Reading substitutions in a nanobody against acylphosphatase

The target is an acylphosphatase from Planctomycetia, possibly one domain of the full protein. Its site is a helical surface bordered by strands, with charged and nonpolar side chains close together.

Target sequence: MERLFIRYTGRVQGVGFRVTVADLAADFEVVGRVCNVDDRSVQLEVEGEDEELLRFREAIAHRLHRHIVTAEENWSAIGQASWSDFAVAQDKRL

Starting nanobody (VHH), 123 residues: QVQLVESGGGLVQAGGSLRLSCAASESISSFLFMGWFRQAPGPEREFVATISIDDGITYYRNSVKGRFTISRDNAKNTVYLQMNNMKPEDTAVYYCAALLGRGGSYSHSKFYWGQGTQVTVSS

Modelled complex:
Amino acid sequence: MERLFIRYTGRVQGVGFRVTVADLAADFEVVGRVCNVDDRSVQLEVEGEDEELLRFREAIAHRLHRHIVTAEENWSAIGQASWSDFAVAQDKRL
Amino acid sequence: QVQLVESGGGLVQAGGSLRLSCAASESISSFLFMGWFRQAPGPEREFVATISIDDGITYYRNSVKGRFTISRDNAKNTVYLQMNNMKPEDTAVYYCAALLGRGGSYSHSKFYWGQGTQVTVSS
Repeated sequence: MERLFIRYTGRVQGVGFRVTVADLAADFEVVGRVCNVDDRSVQLEVEGEDEELLRFREAIAHRLHRHIVTAEENWSAIGQASWSDFAVAQDKRL
Repeated sequence: QVQLVESGGGLVQAGGSLRLSCAASESISSFLFMGWFRQAPGPEREFVATISIDDGITYYRNSVKGRFTISRDNAKNTVYLQMNNMKPEDTAVYYCAALLGRGGSYSHSKFYWGQGTQVTVSS
């Protein structure tokens, strides 16, 4: 099981980005959280098998590419999931 | 079935450069993306870089951004990773990955992985 962290920059707040990501997540075997960050970015934390995470990320890129300027990604191995579902989370302060 | 063959790995001194290639047995225009992961001598696999085949959008692990460049040559069915200013922490087995085709949803698209190529950076 893997954990994928992505920070998206661009026109990513106020455009339905988080809701679109959460709607897409329903089609994948993933759990996690997506939220706005006070530096105007969107933060995604998602967990699942590495191939499923790659499919999910590519679905996001395909649907939202016109809004994304950068995507900073970090991957790590994990023993167990941090969440039981996928949801939009409260805004995060840096 | 689709086969991915990596080449270009080897030994390089810190600050040096290597170029990895991943040749596909089929036209890469049928893939959604191709890219690179790496595994160091430890438990963790790391994302390195991907390129979306249709529109050429690239994604990079933050620690390689500005040093590594992913590119494609559709005529040769090949994806490249140009690795510049290499550091000892870049030492790993590098794996090519591809997501094949567009089905109804991305959740059913098929993955392929290469066998890996060793990259070693000496200080």

Numbering runs sequentially along each chain, with no antibody scheme. Residues belong to the binder unless marked as the target's. Every structure here, and every gain, loss or tie, is a computational estimate rather than a measurement. Each candidate is compared with the parent sequence, the best design so far.

Q: In CDR2, S52 hydrogen-bonds to target E58. In CDR3, S107 touches target D27 and F28, bonding to the former's backbone. Might S52→T + S107→A be expected to bind more poorly?

A: No; predicted binding is similar, and the parent stays. T52 only grazes target E58, while A107 keeps both neighbours without the hydrogen bond. Neither bond seems essential.

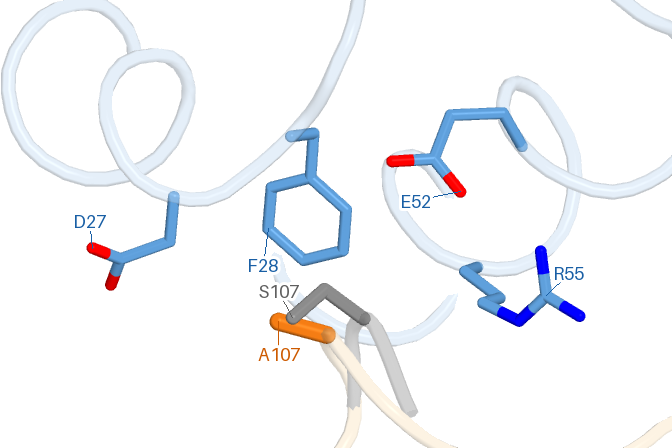
S107→A beside target D27 and F28, with the old side chain gray, the new one orange and target residues blue. Dashes in these pictures mark polar contacts in a single prediction; the description keeps to bonds found in a majority of the models.

Q: In CDR3, H108 has no lasting target contact, while F111 rests against target E51, L54 and R55. Does H108→Y + F111→W favour or disfavour binding?

A: It strongly disfavours predicted binding, and no reliable pose emerges. Tryptophan may be too large for this patch, though Y108 could also contribute.

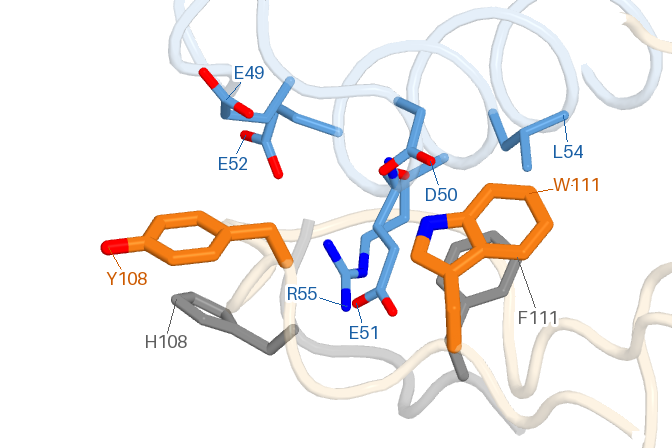
H108→Y + F111→W overlaid on the parent's pose, near target E51, L54 and R55.

Q: Y106 in CDR3 lies against target F28, E58, A59 and H62, and F111 against target E51, L54 and R55. Is Y106→E + F111→S predicted to outperform the parent sequence?

A: No; it underperforms in the model, and its placement is uncertain. Losing both rings probably costs packing, and target E58 may repel the new glutamate.

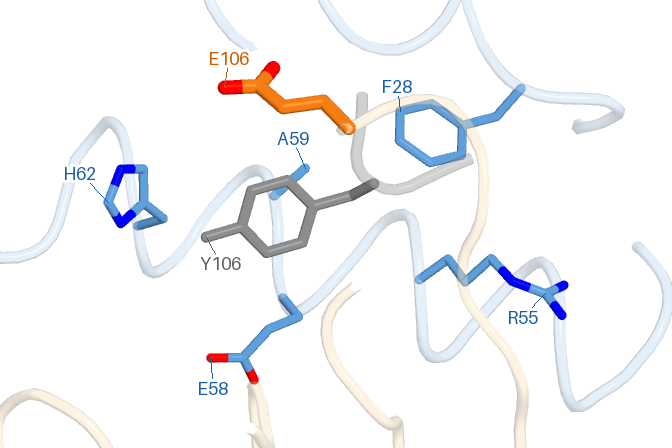
Y106→E overlaid on the parent's pose, near target F28, E58, A59 and H62.

Q: Y59 in CDR2 touches target A61 and A71. In CDR3, G103 makes no regular contact, and the S109 backbone hydrogen-bonds to target R55. Might Y59→F + G103→D + S109→G be expected to bind more poorly?

A: No; it should bind better, and becomes the parent sequence. F59 additionally reaches target R57 and I68, D103 stays clear, and G109 keeps the backbone bond. Framework N62 and K65 gain hydrogen bonds to target E72 and V69, respectively. Phenylalanine may suit this largely nonpolar patch, but its share of the gain is unknown.

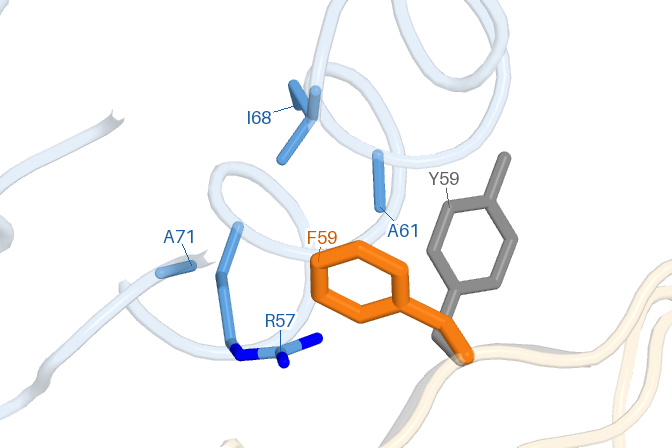
Y59→F among target R57, A61, I68 and A71.

Q: F59 now contacts target R57, A61, I68 and A71, and F111 still covers target E51, L54 and R55. Does F59→T + F111→I help or hinder binding?

A: It is predicted to hinder binding. T59 meets target E73 and W75 instead, and I111 loses target L54. These shorter, branched side chains probably cover the surface less well than rings.

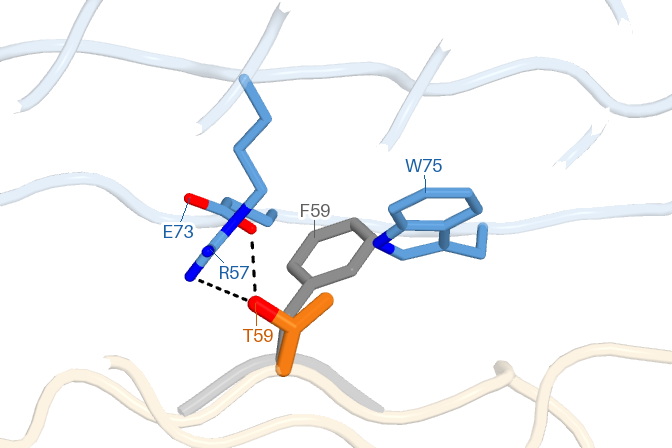
F59→T near target R57, E73 and W75.

Q: F33 in CDR1 touches target E58, S107 touches target D27 and F28, and the G109 backbone bonds to target R55. Is F33→Y + S107→F + G109→S predicted to beat the parent?

A: No; its predicted binding is far poorer, with no dependable pose. Added bulk may crowd the interface, but no single substitution can be blamed.

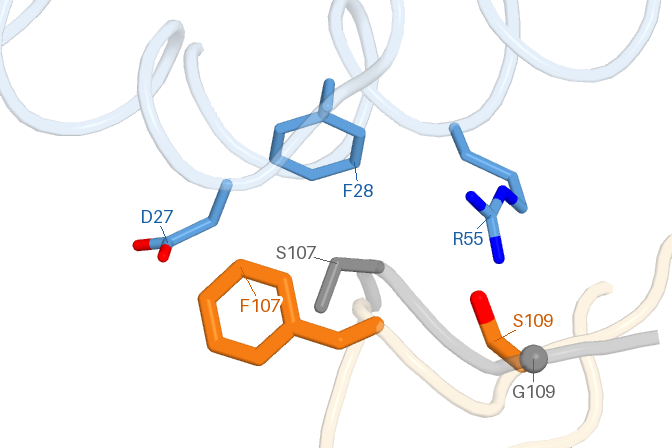
S107→F + G109→S near target D27, F28 and R55.

Q: In CDR2, I57 leans on target H65, and F59 on target R57, A61, I68 and A71. Might I57→V + F59→P be expected to weaken binding?

A: Yes, much poorer binding is expected. The nanobody shifts, V57 loses touch with the target, and P59 retains only target R57. Proline removes the ring's reach and may also distort the backbone.

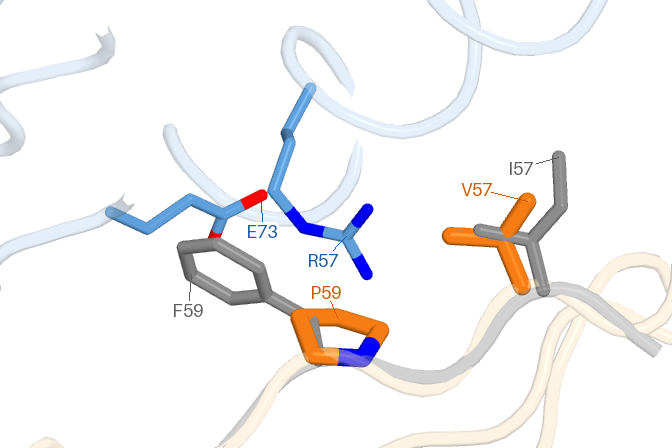
I57→V + F59→P near target R57 and E73.

Q: F33 meets target E58, S107 meets target D27 and F28, and F111 meets target E51, L54 and R55. Does F33→L + S107→T + F111→Y favour or disfavour binding?

A: It heavily disfavours modelled binding and leaves the pose unresolved. Tyrosine's hydroxyl may fit poorly at 111, although the other substitutions cloud that inference.

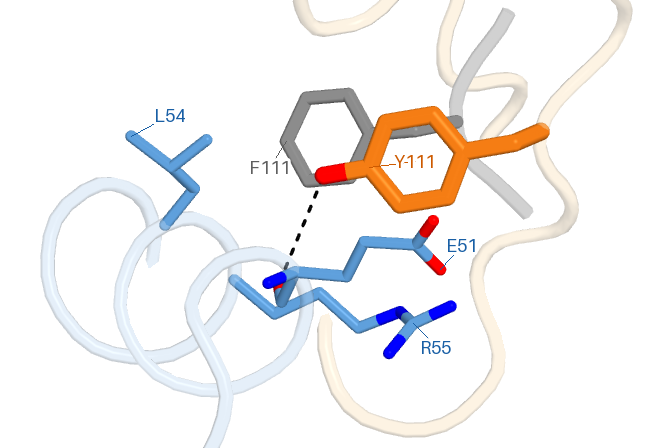
F111→Y beside target E51, L54 and R55.

Q: H108 holds no consistent contact, and G109 bonds through its backbone to target R55. Is H108→G + G109→S expected to outperform the parent sequence?

A: No; it is predicted to underperform. G108 brushes target R55, S109 keeps the backbone bond, and S107 regains its bond to target D27. These contacts do not explain the decline; the loop's preferred shape may have changed.

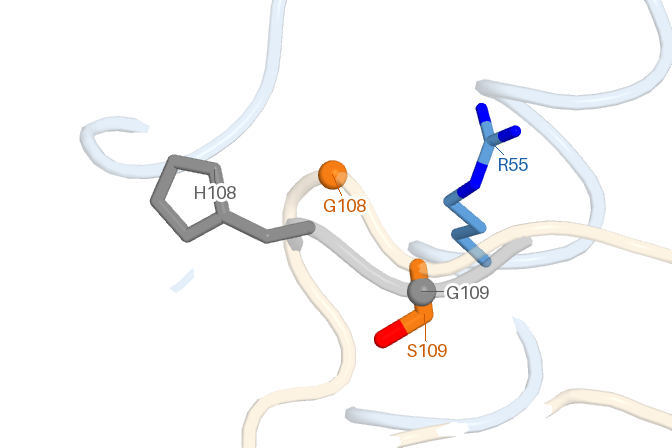
H108→G + G109→S beside target R55.

Q: F33 touches target E58, F59 spans target R57, A61, I68 and A71, and Y106 contacts target F28, E58, A59 and H62. Might F33→Y + F59→G + Y106→K be expected to bind more poorly?

A: Yes, far more poorly in the model, which finds no convincing placement. Two well-connected rings disappear together, and lysine's attraction to target E58, if any, apparently cannot compensate.

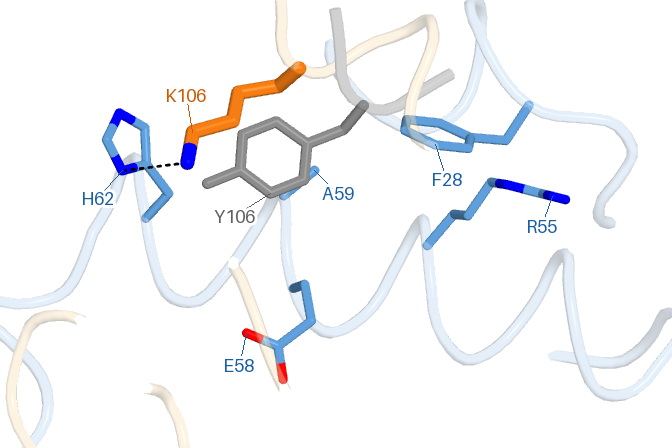
Y106→K near target F28, E58, A59 and H62.

Q: F33 lies against target E58, D55 in CDR2 skims target H62, and F111 covers target E51, L54 and R55. How does F33→L + D55→N + F111→V affect binding?

A: Predicted binding falls sharply. In a shifted pose, L33 touches target L54 and E58, N55 has no stable partner, and V111 keeps only target E51. Framework R45 loses its salt bridge to target D50. Reduced coverage at 111 is a plausible cause.

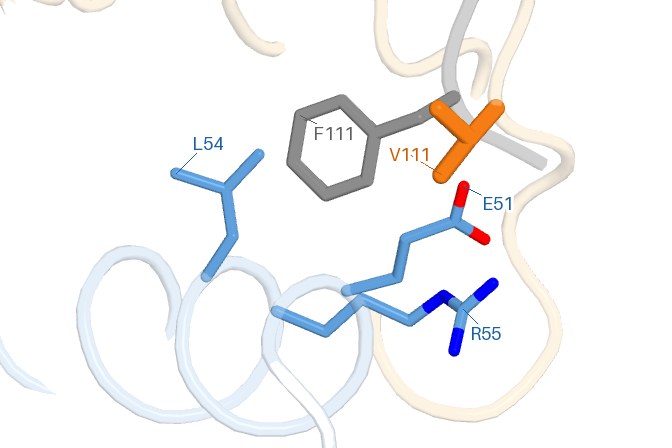
F111→V near target E51, L54 and R55.

Q: In the current parent, S52 only just reaches target H62. Is S52→V predicted to outperform it?

A: Yes; it outperforms the parent in the model and replaces it. V52 settles against target H62, as does F59, although the F59 contact with target I68 and the R45 salt bridge are lost. This lone substitution suggests that valine's methyl groups meet the histidine ring better than a small hydroxyl does.

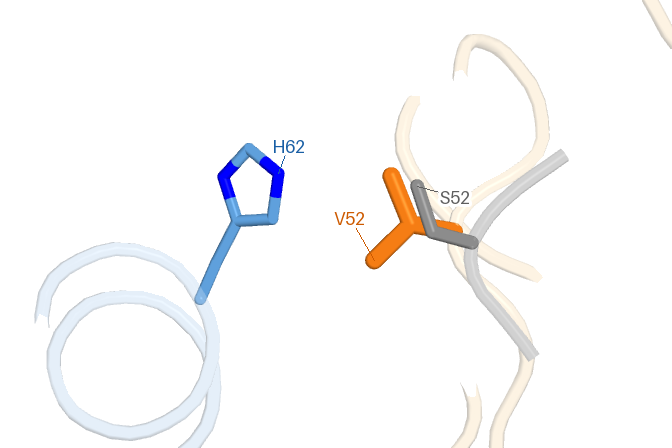
S52→V beside target H62.

Q: F59 now rests on target A61, H62 and H65, and S107 on target D27 and F28. Might F59→S + S107→M be expected to bind more poorly?

A: Yes, a large loss is expected. The pose moves, S59 hydrogen-bonds to target R57 and E73, and M107 keeps serine's neighbours. The new polar bonds seem a poor exchange for aromatic packing, though methionine may contribute to the loss.

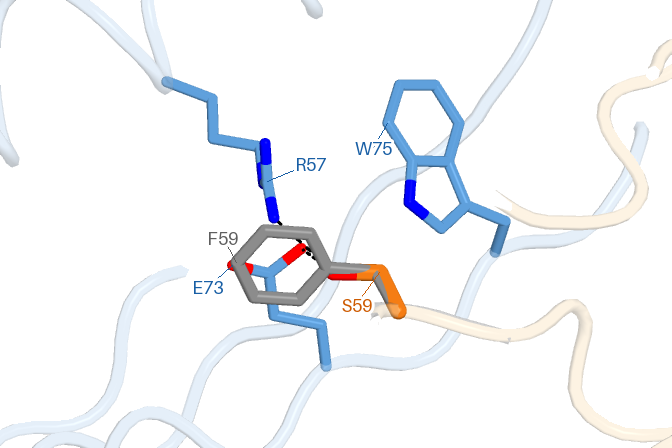
F59→S near target R57, E73 and W75.

Q: In CDR1, L32 has no persistent contact and F33 touches target E58. Does L32→V + F33→L favour or disfavour binding?

A: It favours predicted binding and gives the next parent sequence. The nanobody repositions, with V32 on target E58 and L33 on target L54 and E58. Framework F37 gains target D50, and E44 bonds to the backbone of target M1, while T50 loses target E58. The smaller pair may seat better against the helix. Earlier losing candidates also carried F33→L, so its effect probably depends on the accompanying substitutions.

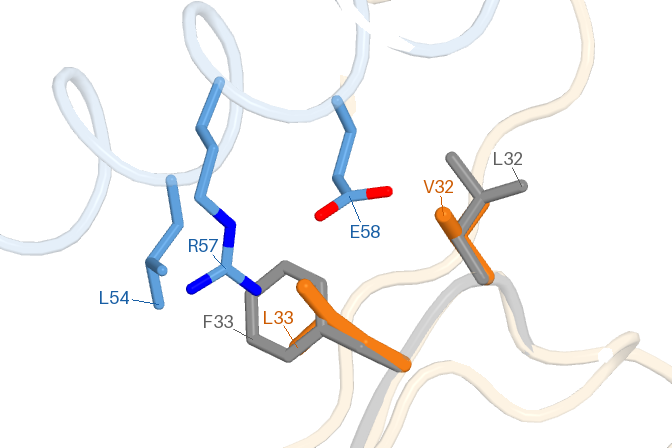
L32→V + F33→L near target L54, R57 and E58.

Q: L33 bridges target L54 and E58. Is L33→V predicted to improve on the parent?

A: No; it is predicted to fall far short. V33 scarcely reaches target E58, the pose shifts, and the new V32 and F37 contacts and the E44 hydrogen bond vanish. Valine is probably too short to support this arrangement.

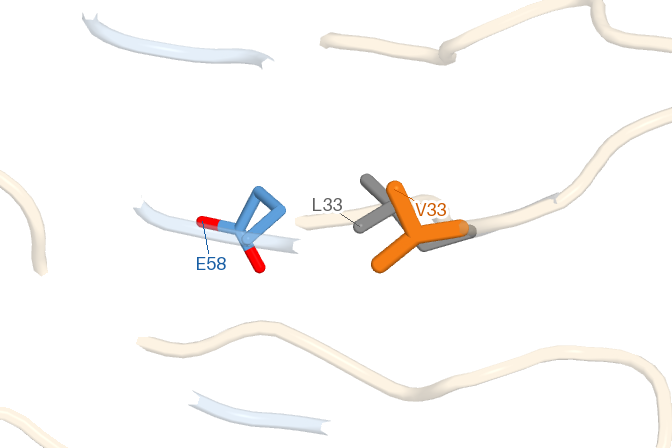
L33→V beside target E58.

Q: L99 in CDR3 sits against target R55. Might L99→F be expected to weaken binding?

A: Yes, much weaker binding is expected. F99 still meets target R55, and R45 gains a salt bridge to target E51. However, L33 loses target L54, F59 loses target A71, and framework R61 loses target W75. The larger ring probably disturbs the surrounding fit.

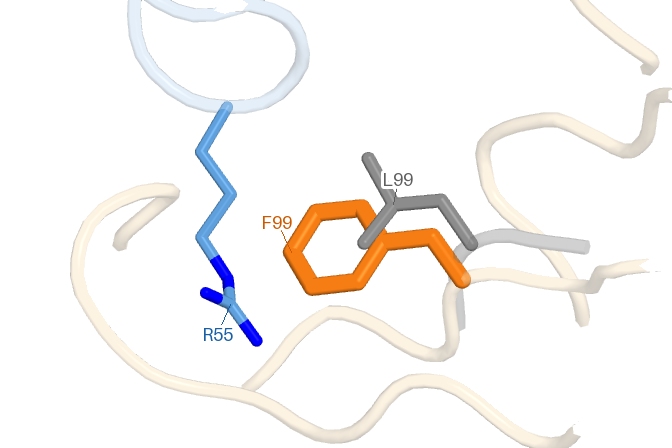
L99→F beside target R55.

Q: F59 now contacts target R57, A71 and E73, while S107 remains by target D27 and F28. Does F59→Y + S107→P help or hinder binding?

A: It does neither in the prediction, so the parent stays. Y59 keeps target R57 and E73. P107 moves to target E58 and A59, Y106 loses target E58, and H108 picks up target F28. The loop seems to trade contacts evenly.

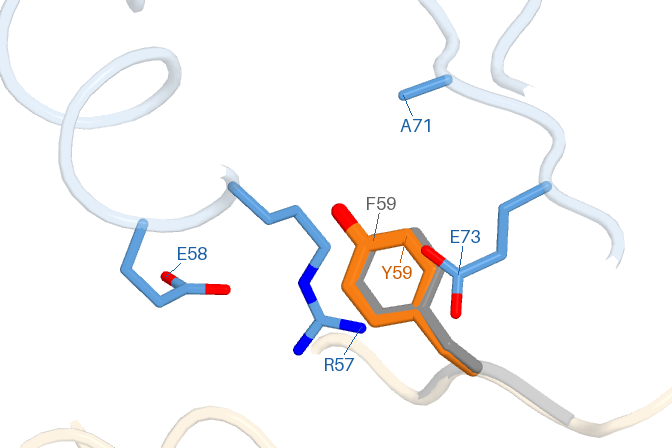
F59→Y near target R57, E58, A71 and E73.

Q: F59 touches target R57, A71 and E73, whereas K110 in CDR3 has no regular partner. Is F59→Y + K110→E predicted to outperform the parent sequence?

A: No; predicted performance is on par, and the parent is retained. Y59 keeps all three contacts, and E110 stays off the target. Either ring appears acceptable at 59 in this pose.

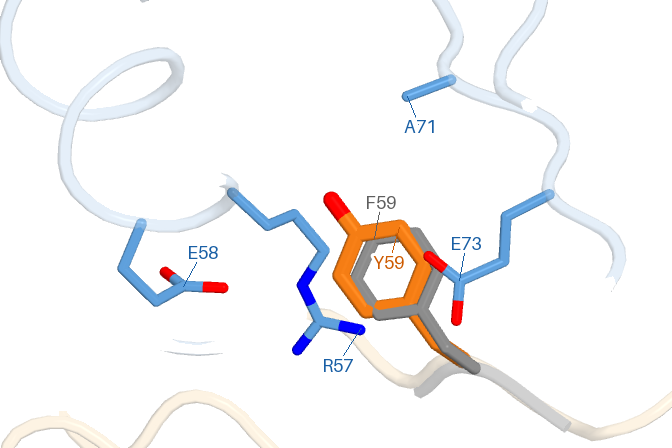
F59→Y among target R57, E58, A71 and E73.

Q: Neither L100 nor G101 in CDR3 touches the target consistently. Might L100→E + G101→L be expected to bind more poorly?

A: No; it should bind better, and is carried forward. Neither new residue forms a lasting contact, so the contacts offer no explanation. Replacing flexible glycine might steady the loop, but that is conjecture.

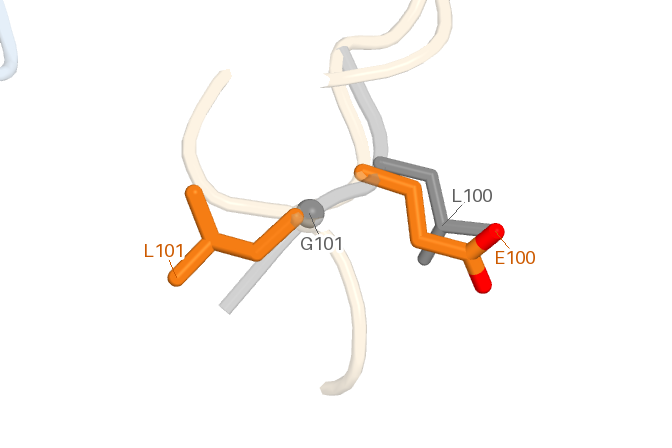
L100→E + G101→L, with no target residue near enough to draw.

This last candidate is the best overall, with a confidently modelled interface and much better predicted binding than the start. It carries L32→V + F33→L + S52→V + Y59→F + L100→E + G101→L + G103→D + S109→G.

Final sequence: QVQLVESGGGLVQAGGSLRLSCAASESISSFVLMGWFRQAPGPEREFVATIVIDDGITFYRNSVKGRFTISRDNAKNTVYLQMNNMKPEDTAVYYCAALELRDGSYSHGKFYWGQGTQVTVSS

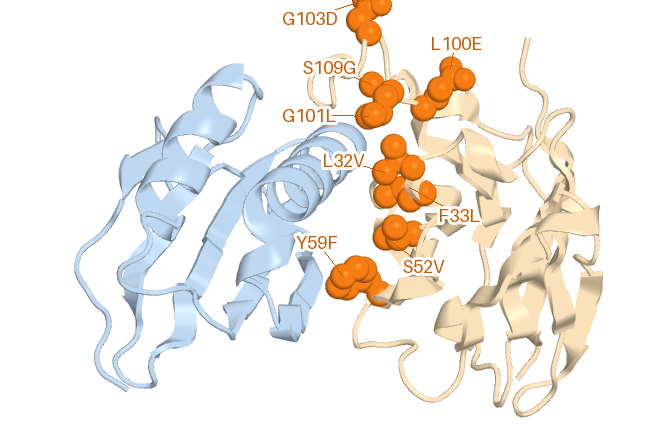
The final complex, with the target pale blue, the binder pale orange and the substituted side chains as orange spheres.

For this target, the predictions favour nonpolar side chains of well-matched size, even against charged residues, whose carbon stems offer packing surface. F111 covers target E51, L54 and R55, Y106 covers target F28, E58, A59 and H62, and phenylalanine or tyrosine at 59 covers target R57, A71 and E73. Every candidate removing one of these rings, or altering F111 at all, fares worse, though always with other substitutions present.

Leucine is favoured at 33, alongside V32, and at 99. Valine improves on serine at 52, although its contact with target H62 does not persist in the final pose. Position 107 tolerates small residues, and 109 offers its backbone to target R55, with glycine the safer choice. Polar support comes from T50 in CDR2 bonding to target R57 and from the framework, where R45, R61, N62 and W113 pair with target D50, E2, N74 and E51, respectively.

The predictions argue against shortening L33 to valine, enlarging L99 to phenylalanine, and trading the aromatic contacts for small or charged side chains.